Interviewer: We start from a nanobody against a DUF6626 family protein from Aurantimonas, with each chain numbered sequentially.

The target: MKISDVYRELSSAEFARSQLEFSEIWLGRSKRYYSHLLAEGREPGIGTLIALEGRLRRQAGIAVQPEDRELLRRLGQRLRLHIETRGLIRAHRTRAGISTAESESLDRPRT

The starting design: QVQLVESGGGLVQAGGSLRLSCAASGRTISDYIMGWFRQAPGKEREFVAAITSPKSRTYYADSVKGRFTISRDNAKNTVYLQMNSLKPEDTAVYYCAARNTSGINIGDPDVYDYWGQGTQVTVSS

Structure prediction before any mutation:
């Protein structure tokens, strides 16, 4: 699961009207954060993904229609699995001594 | 700024129909999520319907689903609420509202930035 998959589904449902809105409302980052990730071919760090999952869960709880609730819940569940898988892969690489560069690339909140 | 003016309200017998209009000026509604809310005397303002932009997805309160239809005519910069099979409990002042944000919290009046002055709908038994 890539972050662009989440953007596409939220945009299709009109829960994100632009990349700028996705960055601020859903990712909790500066308005150009998502476009910079795309330009650099990067994915968000764990902290940003956890914040996104929390937002998806909150919005599912107040959705007006069942279809939107189900979409938001499904995205949150898929994102949770992705977060857990990424944590397991990073832990394996650190234990195996393969690289610390990816650990150092953990996403930090931007101001 | 967006200015919104509702029209088309009135007195109608139960089972009848009315069509409300919301004419917008100042800006094109093609960039806005447009909503209808209503308020009966002594009650809080409640969500009725909304239509998103640009995909024109529609949302309805359960109490009106199947009876009311929201639509948009971007060329006339106008939003409509077709109300069929009207009931006495539909009696209220109906307000048009607009917001220029995403469709989250679409049924919450607090997220709408622009409001019309309202039009009275009275459904007699």
């Amino acid at each position: 699961m890539k972050i662009s998959d989440v953007y596409r589904e939220l945009s299709s449902a009109e829960f994100a009207r632009s990349q700028l809105e996705f960055s601020e409302i859903w990712l909790g980052r500066s308005k150009r954060y998502y476009s910079h990730l795309l330009a650099e071919g990067r994915e968000p760090g764990i902290g940003t993904l956890i914040a996104l999952e929390g937002r998806l869960r909150r919005q599912a709880g107040i959705a007006v229609q069942p279809e939107d609730r189900e979409l938001l819940r499904r995205l949150g569940q898929r994102l949770r699995l992705h977060i857990e898988t990424r944590g397991l892969i990073r832990a394996h690489r650190t234990r195996a001594g393969i690289s610390t560069a990816e650990s150092e690339s953990l996403d930090r909140p931007r101001t | 700024q967006v200015q919104l003016v509702e029209s088309g309200g009135g007195l109608v017998q139960a089972g009848g129909s009315l069509r409300l209009s919301c004419a917008a000026s100042g800006r094109t509604i093609s960039d806005y999520i447009m909503g209808w809310f209503r308020q009966a005397p002594g009650k809080e303002r409640e969500f009725v319907a909304a239509i998103t932009s640009p995909k024109s997805r529609t949302y309805y309160a359960d109490s009106v689903k199947g009876r009311f239809t929201i639509s948009r005519d971007n060329a006339k910069n106008t939003v409509y609420l077709q109300m069929n099979s009207l009931k006495p409990e539909d009696t209220a002042v109906y307000y048009c509202a607009a917001r220029n944000t995403s469709g989250i919290n679409i049924g919450d009046p607090d997220v709408y930035d622009y409001w019309g002055q309202g039009t009275q709908v009275t459904v007699s038994s």

How does it sit?

Designer: Its CDR2 and CDR3 meet around the target's E14 to R17 loop. CDR2 also reaches target V64, Q65 and D68, while binder I104 rests against target F15, W26 and Q59. Every structure and outcome here is computed, with no binding measured.

Interviewer: The first round pairs Y59H with G107S. Binder Y59 lies against target V64 and Q65 and hydrogen-bonds to D68, while G107 grazes V64. Would this mature affinity?

Designer: Yes, it is predicted to, and it becomes the current lead. H59 keeps V64 and Q65 but loses D68, S107 brushes target I62 and V64, and binder I104 gains target I25. The tyrosine's hydrogen bond looks dispensable, though neither mutation can be credited alone.

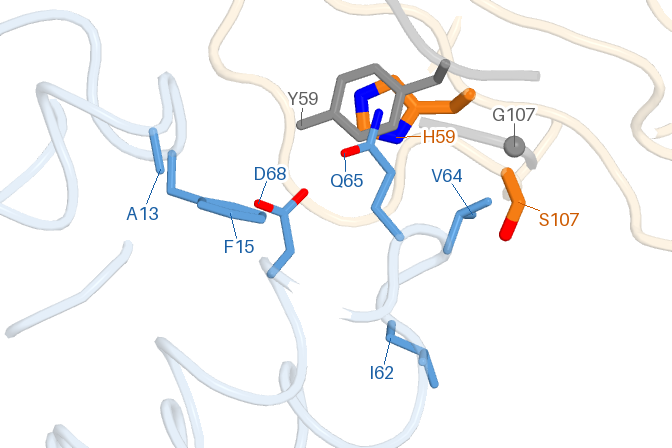
Y59H and G107S near target I62, V64, Q65 and D68, with old side chains gray, new ones orange and target residues blue. Only one of the repeated predictions is pictured each time, with dashes for its possible hydrogen bonds; the text goes by what most predictions agree on, which may be fewer bonds.

Interviewer: Next, T58K and S102K. T58's backbone bonds to target Q65. S102 nestles against target F15, A16 and R17, hydrogen-bonding to F15's backbone and to E21. Any binding benefit?

Designer: None, it's a large predicted liability, with no reliable pose. Lysine at 102 may be too long for that niche, and it brings positive charge toward target R17.

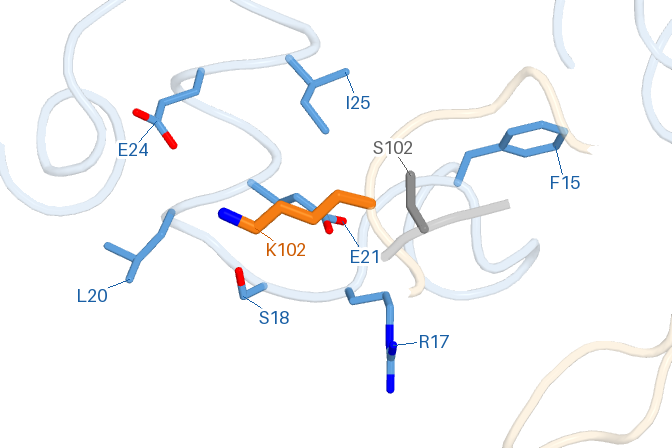
S102K laid onto the earlier design's pose, near target F15, R17 and E21.

Interviewer: Take S53K with T101W. S53 skims target E14, and T101's backbone bonds to target R17. Is the effect positive, negative or null?

Designer: Strongly negative in the prediction. The complex has no dependable arrangement. Both side chains grow considerably, so crowding along the target loop is plausible.

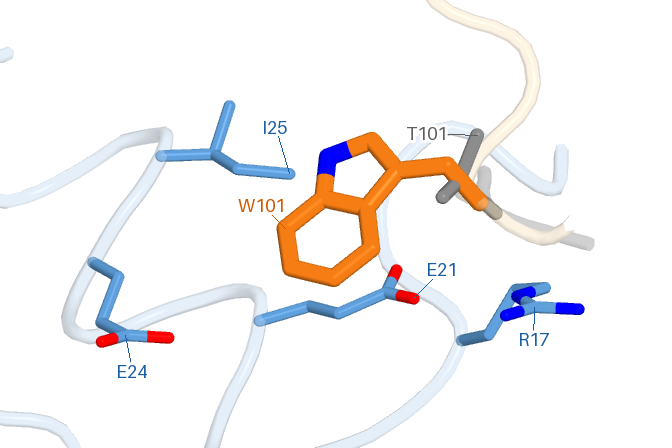
T101W beside target R17, E21, E24 and I25.

Interviewer: Now H59Y, N100D and N105G. H59 contacts target V64 and Q65, while N100 hydrogen-bonds to target R17 and N105 to Q59. Does affinity mature?

Designer: No, predicted affinity erodes sharply, and the placement becomes uncertain. Tyrosine at 59 sat well in the starting design, so I suspect the CDR3 mutations. Glycine removes an amide and may loosen the loop, outweighing any attraction between aspartate and target R17.

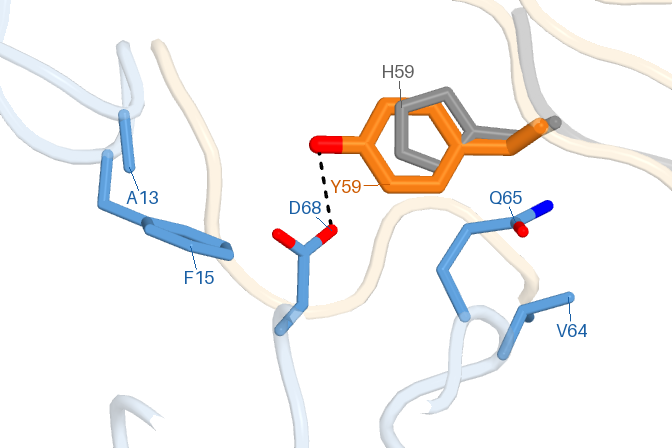
H59Y near target V64, Q65 and D68.

Interviewer: What about G103V and I104F? G103 pairs backbone to backbone with target E14, and I104 touches target F15, I25, W26 and Q59. Any benefit?

Designer: Yes, a predicted benefit, making this the current lead. V103 keeps the backbone bond and adds packing against E14 and F15, while F104 covers I25, W26 and Q59. Binder S102 gains a side-chain bond to target E21 and T52 settles against E14, although T101 loses its bond to R17 and I106 leaves V64. Together, the larger nonpolar groups probably fill this surface better.

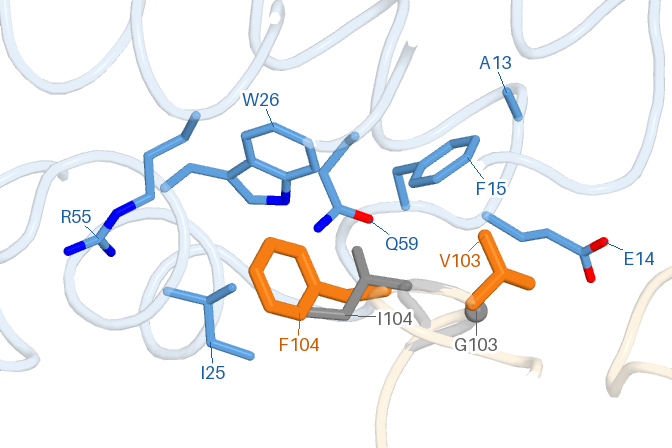
G103V and I104F against target E14, F15, I25, W26 and Q59.

Interviewer: Then R57K and S107N. R57 forms a salt bridge with target D68 and hydrogen-bonds to Q65 and A13's backbone. S107 brushes target I62 and V64. Which way does affinity move?

Designer: Steeply down, by prediction. K57 retains the salt bridge but loses the hydrogen bonds, even as N107 packs against V64 and binder T101 regains target R17. Charge alone seems insufficient, since lysine lacks arginine's broad fan of donors.

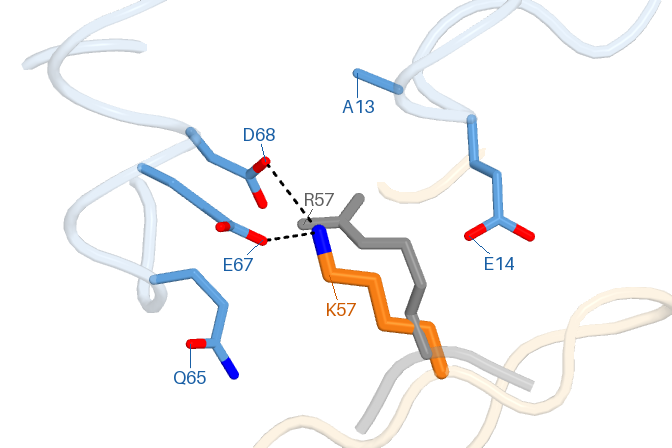
R57K near target A13, Q65 and D68.

Interviewer: Consider S53R with R57G. S53 lightly meets target E14, and R57 has those links to A13, Q65 and D68. Is this affinity-maturing?

Designer: No, the model has it far worse and cannot place it with confidence. Glycine strips away the side-chain links at 57, and an arginine at 53 evidently doesn't compensate.

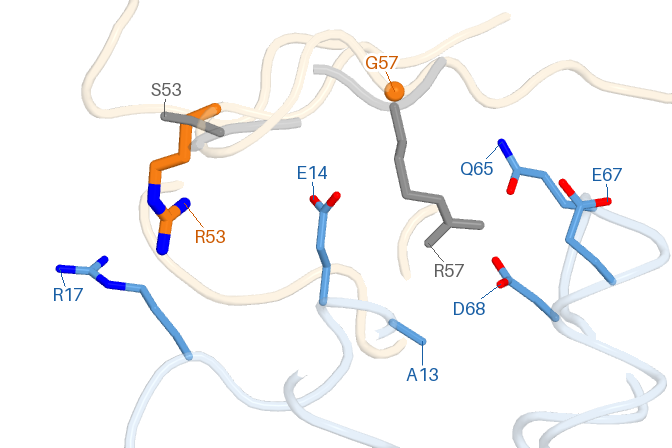
R57G and S53R near target A13, E14, R17, Q65 and D68.

Interviewer: And S56D with T58H? S56 has no lasting target contact, and T58 holds target Q65 through its backbone. Does binding benefit?

Designer: No predicted benefit or harm, so the current lead stays. D56 remains free, and H58 keeps a backbone bond that needs no particular side chain. Binder N100 gains a bond to target R17, while R57 loses its bond to Q65.

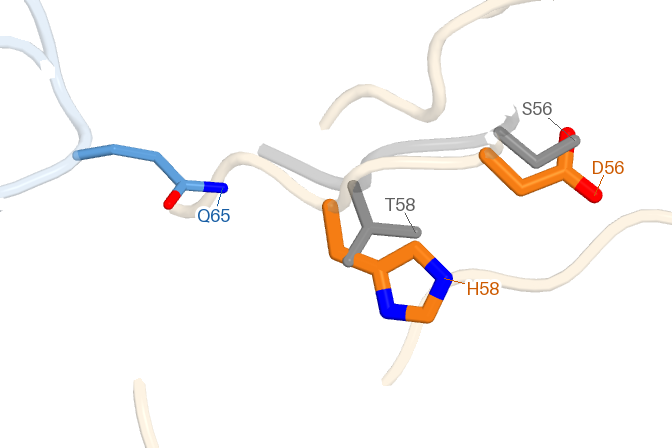
T58H and S56D, with target Q65.

Interviewer: This round has S56I and S102L. S56 is uninvolved, while S102 fits against target F15 and A16, bonding to F15's backbone and to E21. Positive, negative or null?

Designer: Heavily negative as modelled, with no trustworthy pose. Leucine has no hydroxyl and needs more room, which probably suits this tight polar site poorly.

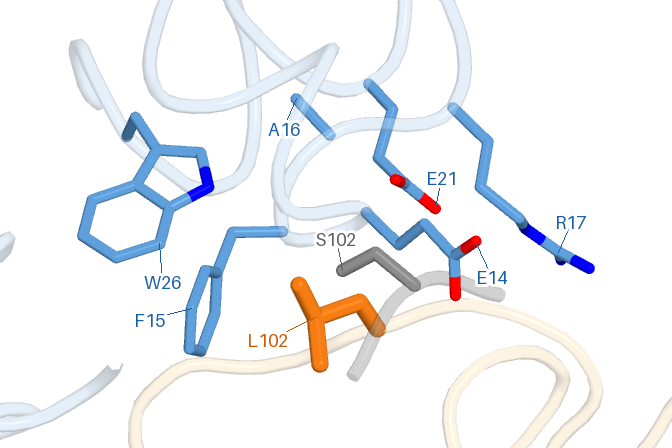
S102L among target F15, A16, R17 and E21.

Interviewer: Now I33L and V111L, at positions with no steady hold on the target. Do they mature affinity?

Designer: No, they're predicted to erode it. Neither leucine engages the target, yet binder F47 loses target V64, R57 loses Q65 and S102 loses A16. The original residues may help support the binding loops.

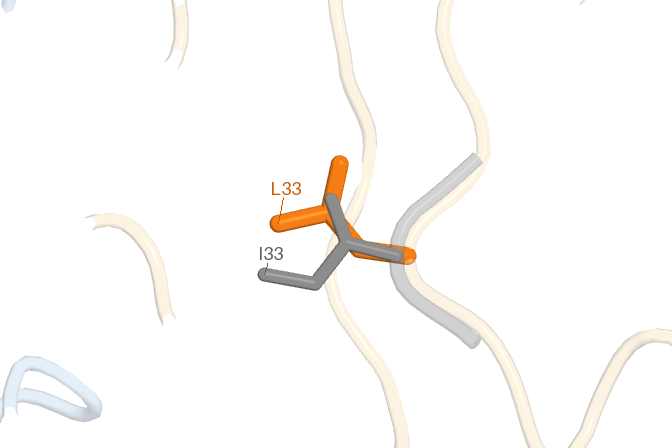
I33L, with no target residue close enough to draw.

Interviewer: Next come P54I and T101V. P54 grazes target E14, and T101 grazes target R17 and E21. Any gain?

Designer: None, it's a major predicted liability. Those light contacts persist, and binder N100 even gains a bond to R17, so the contacts don't explain it. Proline may have been holding CDR2 in shape.

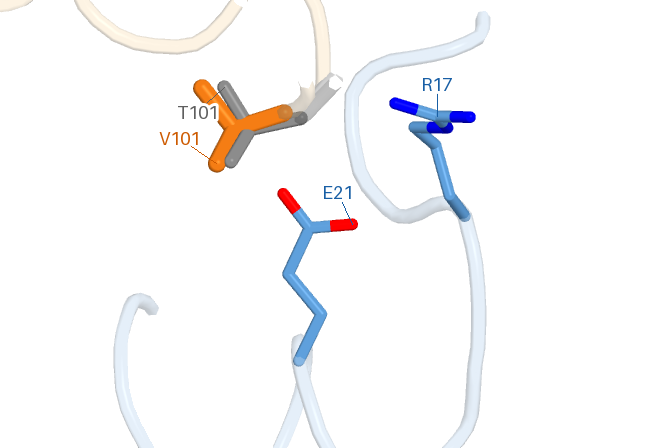
T101V near target R17 and E21.

Interviewer: How about S102T and V103Q? S102 bonds to target F15 and E21, while V103 lies against E14 and F15. What's the effect?

Designer: A large negative one in the model. T102 keeps F15 but loses E21. Q103 adds bonds to target D68 and A13's backbone, but stops packing against E14, as does binder T52, and F47 loses target V64. New hydrogen bonds apparently can't repay the disturbed fit.

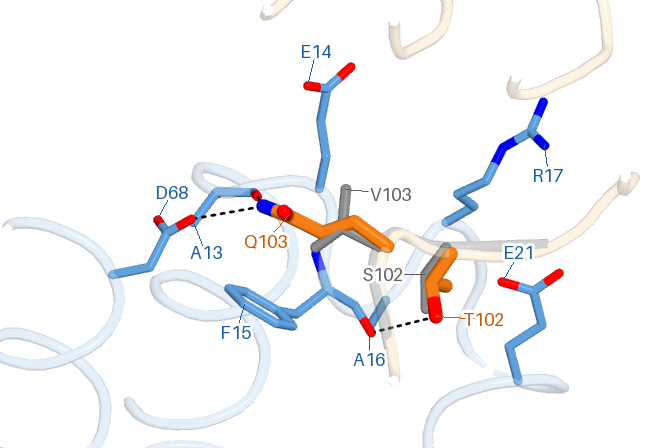
S102T and V103Q near target A13, E14, F15, E21 and D68.

Interviewer: Take D31S, S56G and V103I. D31 skims target R17, S56 has no stable partner, and V103 sits against target E14 and F15. Would affinity mature?

Designer: Yes, by prediction, and this becomes the current lead. S31 makes a backbone bond to R17, and binder N100 switches from backbone to side chain in bonding to that arginine. G56 stays free, and I103 keeps valine's contacts. Isoleucine may fill the space more fully, or glycine may ease the CDR2 turn, but the contributions can't be separated.

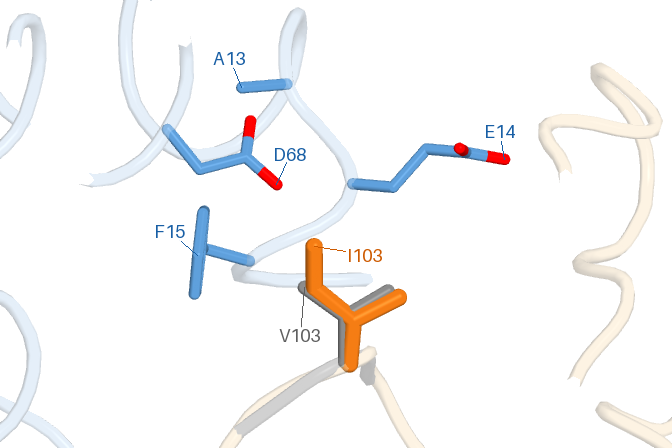
V103I beside target A13, E14, F15 and D68.

Interviewer: Now S53R, T101S and F104W. S53's backbone bonds to target R17, T101 brushes R17 and E21, and F104 covers target I25, W26 and Q59. Any binding benefit?

Designer: None, it's a predicted liability. R53 presses its positive charge against R17, W104 keeps only I25, and S101 makes the same faint contacts. Binder S31 loses R17, and T52 no longer packs against target E14. Repulsion and an oversized ring could both contribute.

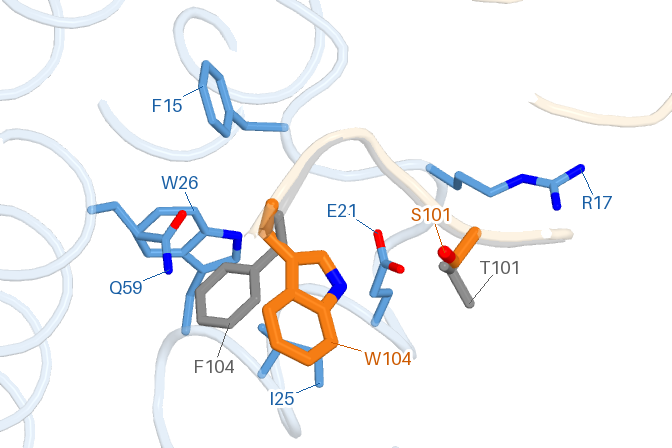
F104W and T101S near target R17, E21, I25, W26 and Q59.

Interviewer: Then S102G and N105K. S102 engages target F15, A16 and E21, while N105 bonds to target Q59 through backbone and side chain. Positive, negative or null?

Designer: Negative, the model says. Only the backbone bonds to E21 and Q59 survive at those positions. The small polar side chains seem to contribute something themselves.

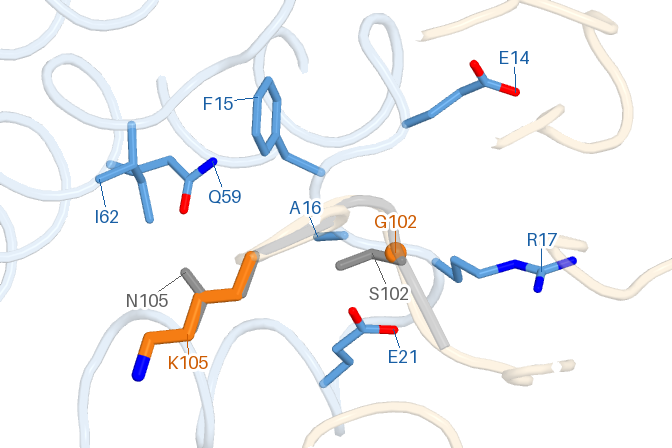
S102G and N105K near target F15, A16, E21 and Q59.

Interviewer: Consider T52P, R57H and S107T. T52 touches and hydrogen-bonds to target E14. R57 bonds to target A13's backbone and forms salt bridges with E14 and D68, while S107 grazes I62 and V64. Is this affinity-maturing?

Designer: No, predicted affinity falls a long way, with no settled pose. Proline lacks threonine's hydroxyl, and histidine is shorter than arginine and mostly neutral, so the grip on those acidic residues probably fails.

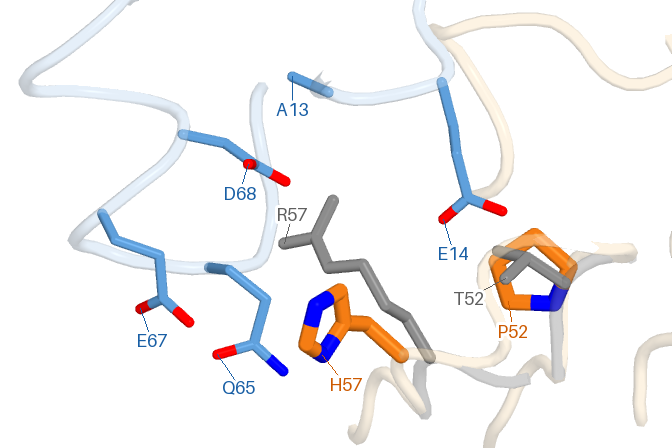
R57H and T52P laid onto the earlier design's pose, near target A13, E14 and D68.

Interviewer: What of S31Y and I103W? S31's backbone bonds to target R17, and I103 rests on target E14 and F15 with its backbone bond to E14. Any benefit?

Designer: None, the prediction is far worse and gives no convincing pose. Either aromatic ring could be too bulky to let those backbones approach the target.

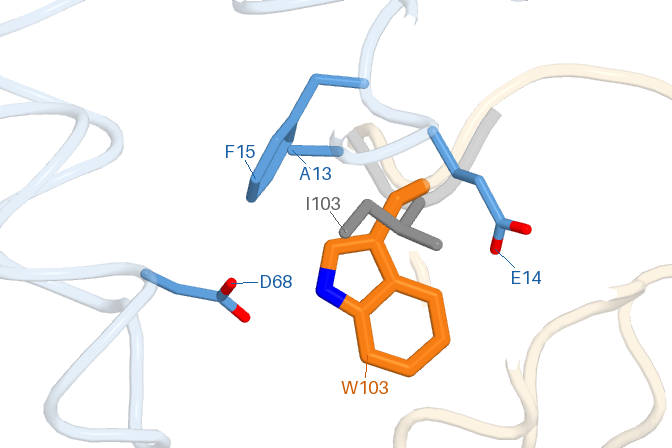
I103W near target A13, E14, F15 and D68.

Interviewer: Which design is best overall?

Designer: The one carrying D31S, S56G, Y59H, G103I, I104F and G107S. It has a confidently modelled interface and is predicted to bind far better than the start.

Its sequence: QVQLVESGGGLVQAGGSLRLSCAASGRTISSYIMGWFRQAPGKEREFVAAITSPKGRTHYADSVKGRFTISRDNAKNTVYLQMNSLKPEDTAVYYCAARNTSIFNISDPDVYDYWGQGTQVTVSS

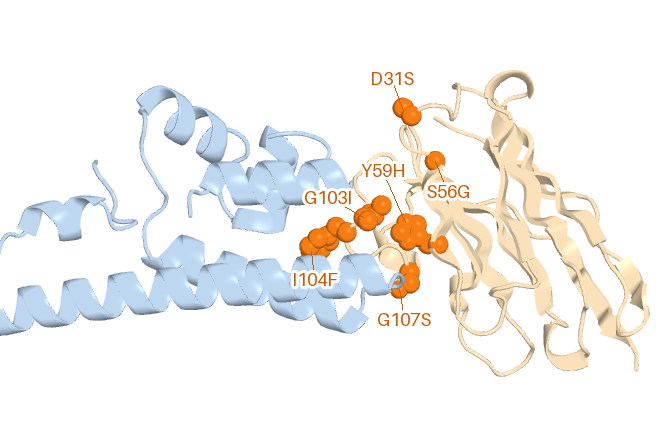
The whole final complex, with the target pale blue, the binder pale orange and side chains that differ from the start as orange spheres.

Interviewer: So what does this target want from a binder?

Designer: The predictions favor a close fit along the target's E14 to R17 loop, with the caution that every mutation came with others. In the binder, that means serine at 102 for hydrogen bonds to target F15 and E21, a branched nonpolar residue at 103 against E14 and F15, and phenylalanine at 104 over I25, W26 and Q59.

They also favor arginine at 57 between target E14 and D68, threonine at 52 for E14, and asparagines at 100 and 105 for R17 and Q59. Binder K55 holds target S12 and E14, while F47 and H59 cover V64. Positions 56 and 58 tolerate some change.

They disfavor replacing binder S102 or R57, even conservatively, putting positive charge at 53 beside target R17, and placing tryptophan at 101, 103 or 104. Even residues with little or no contact, such as binder I33, P54 and V111, may be worth keeping for the shape they give the loops.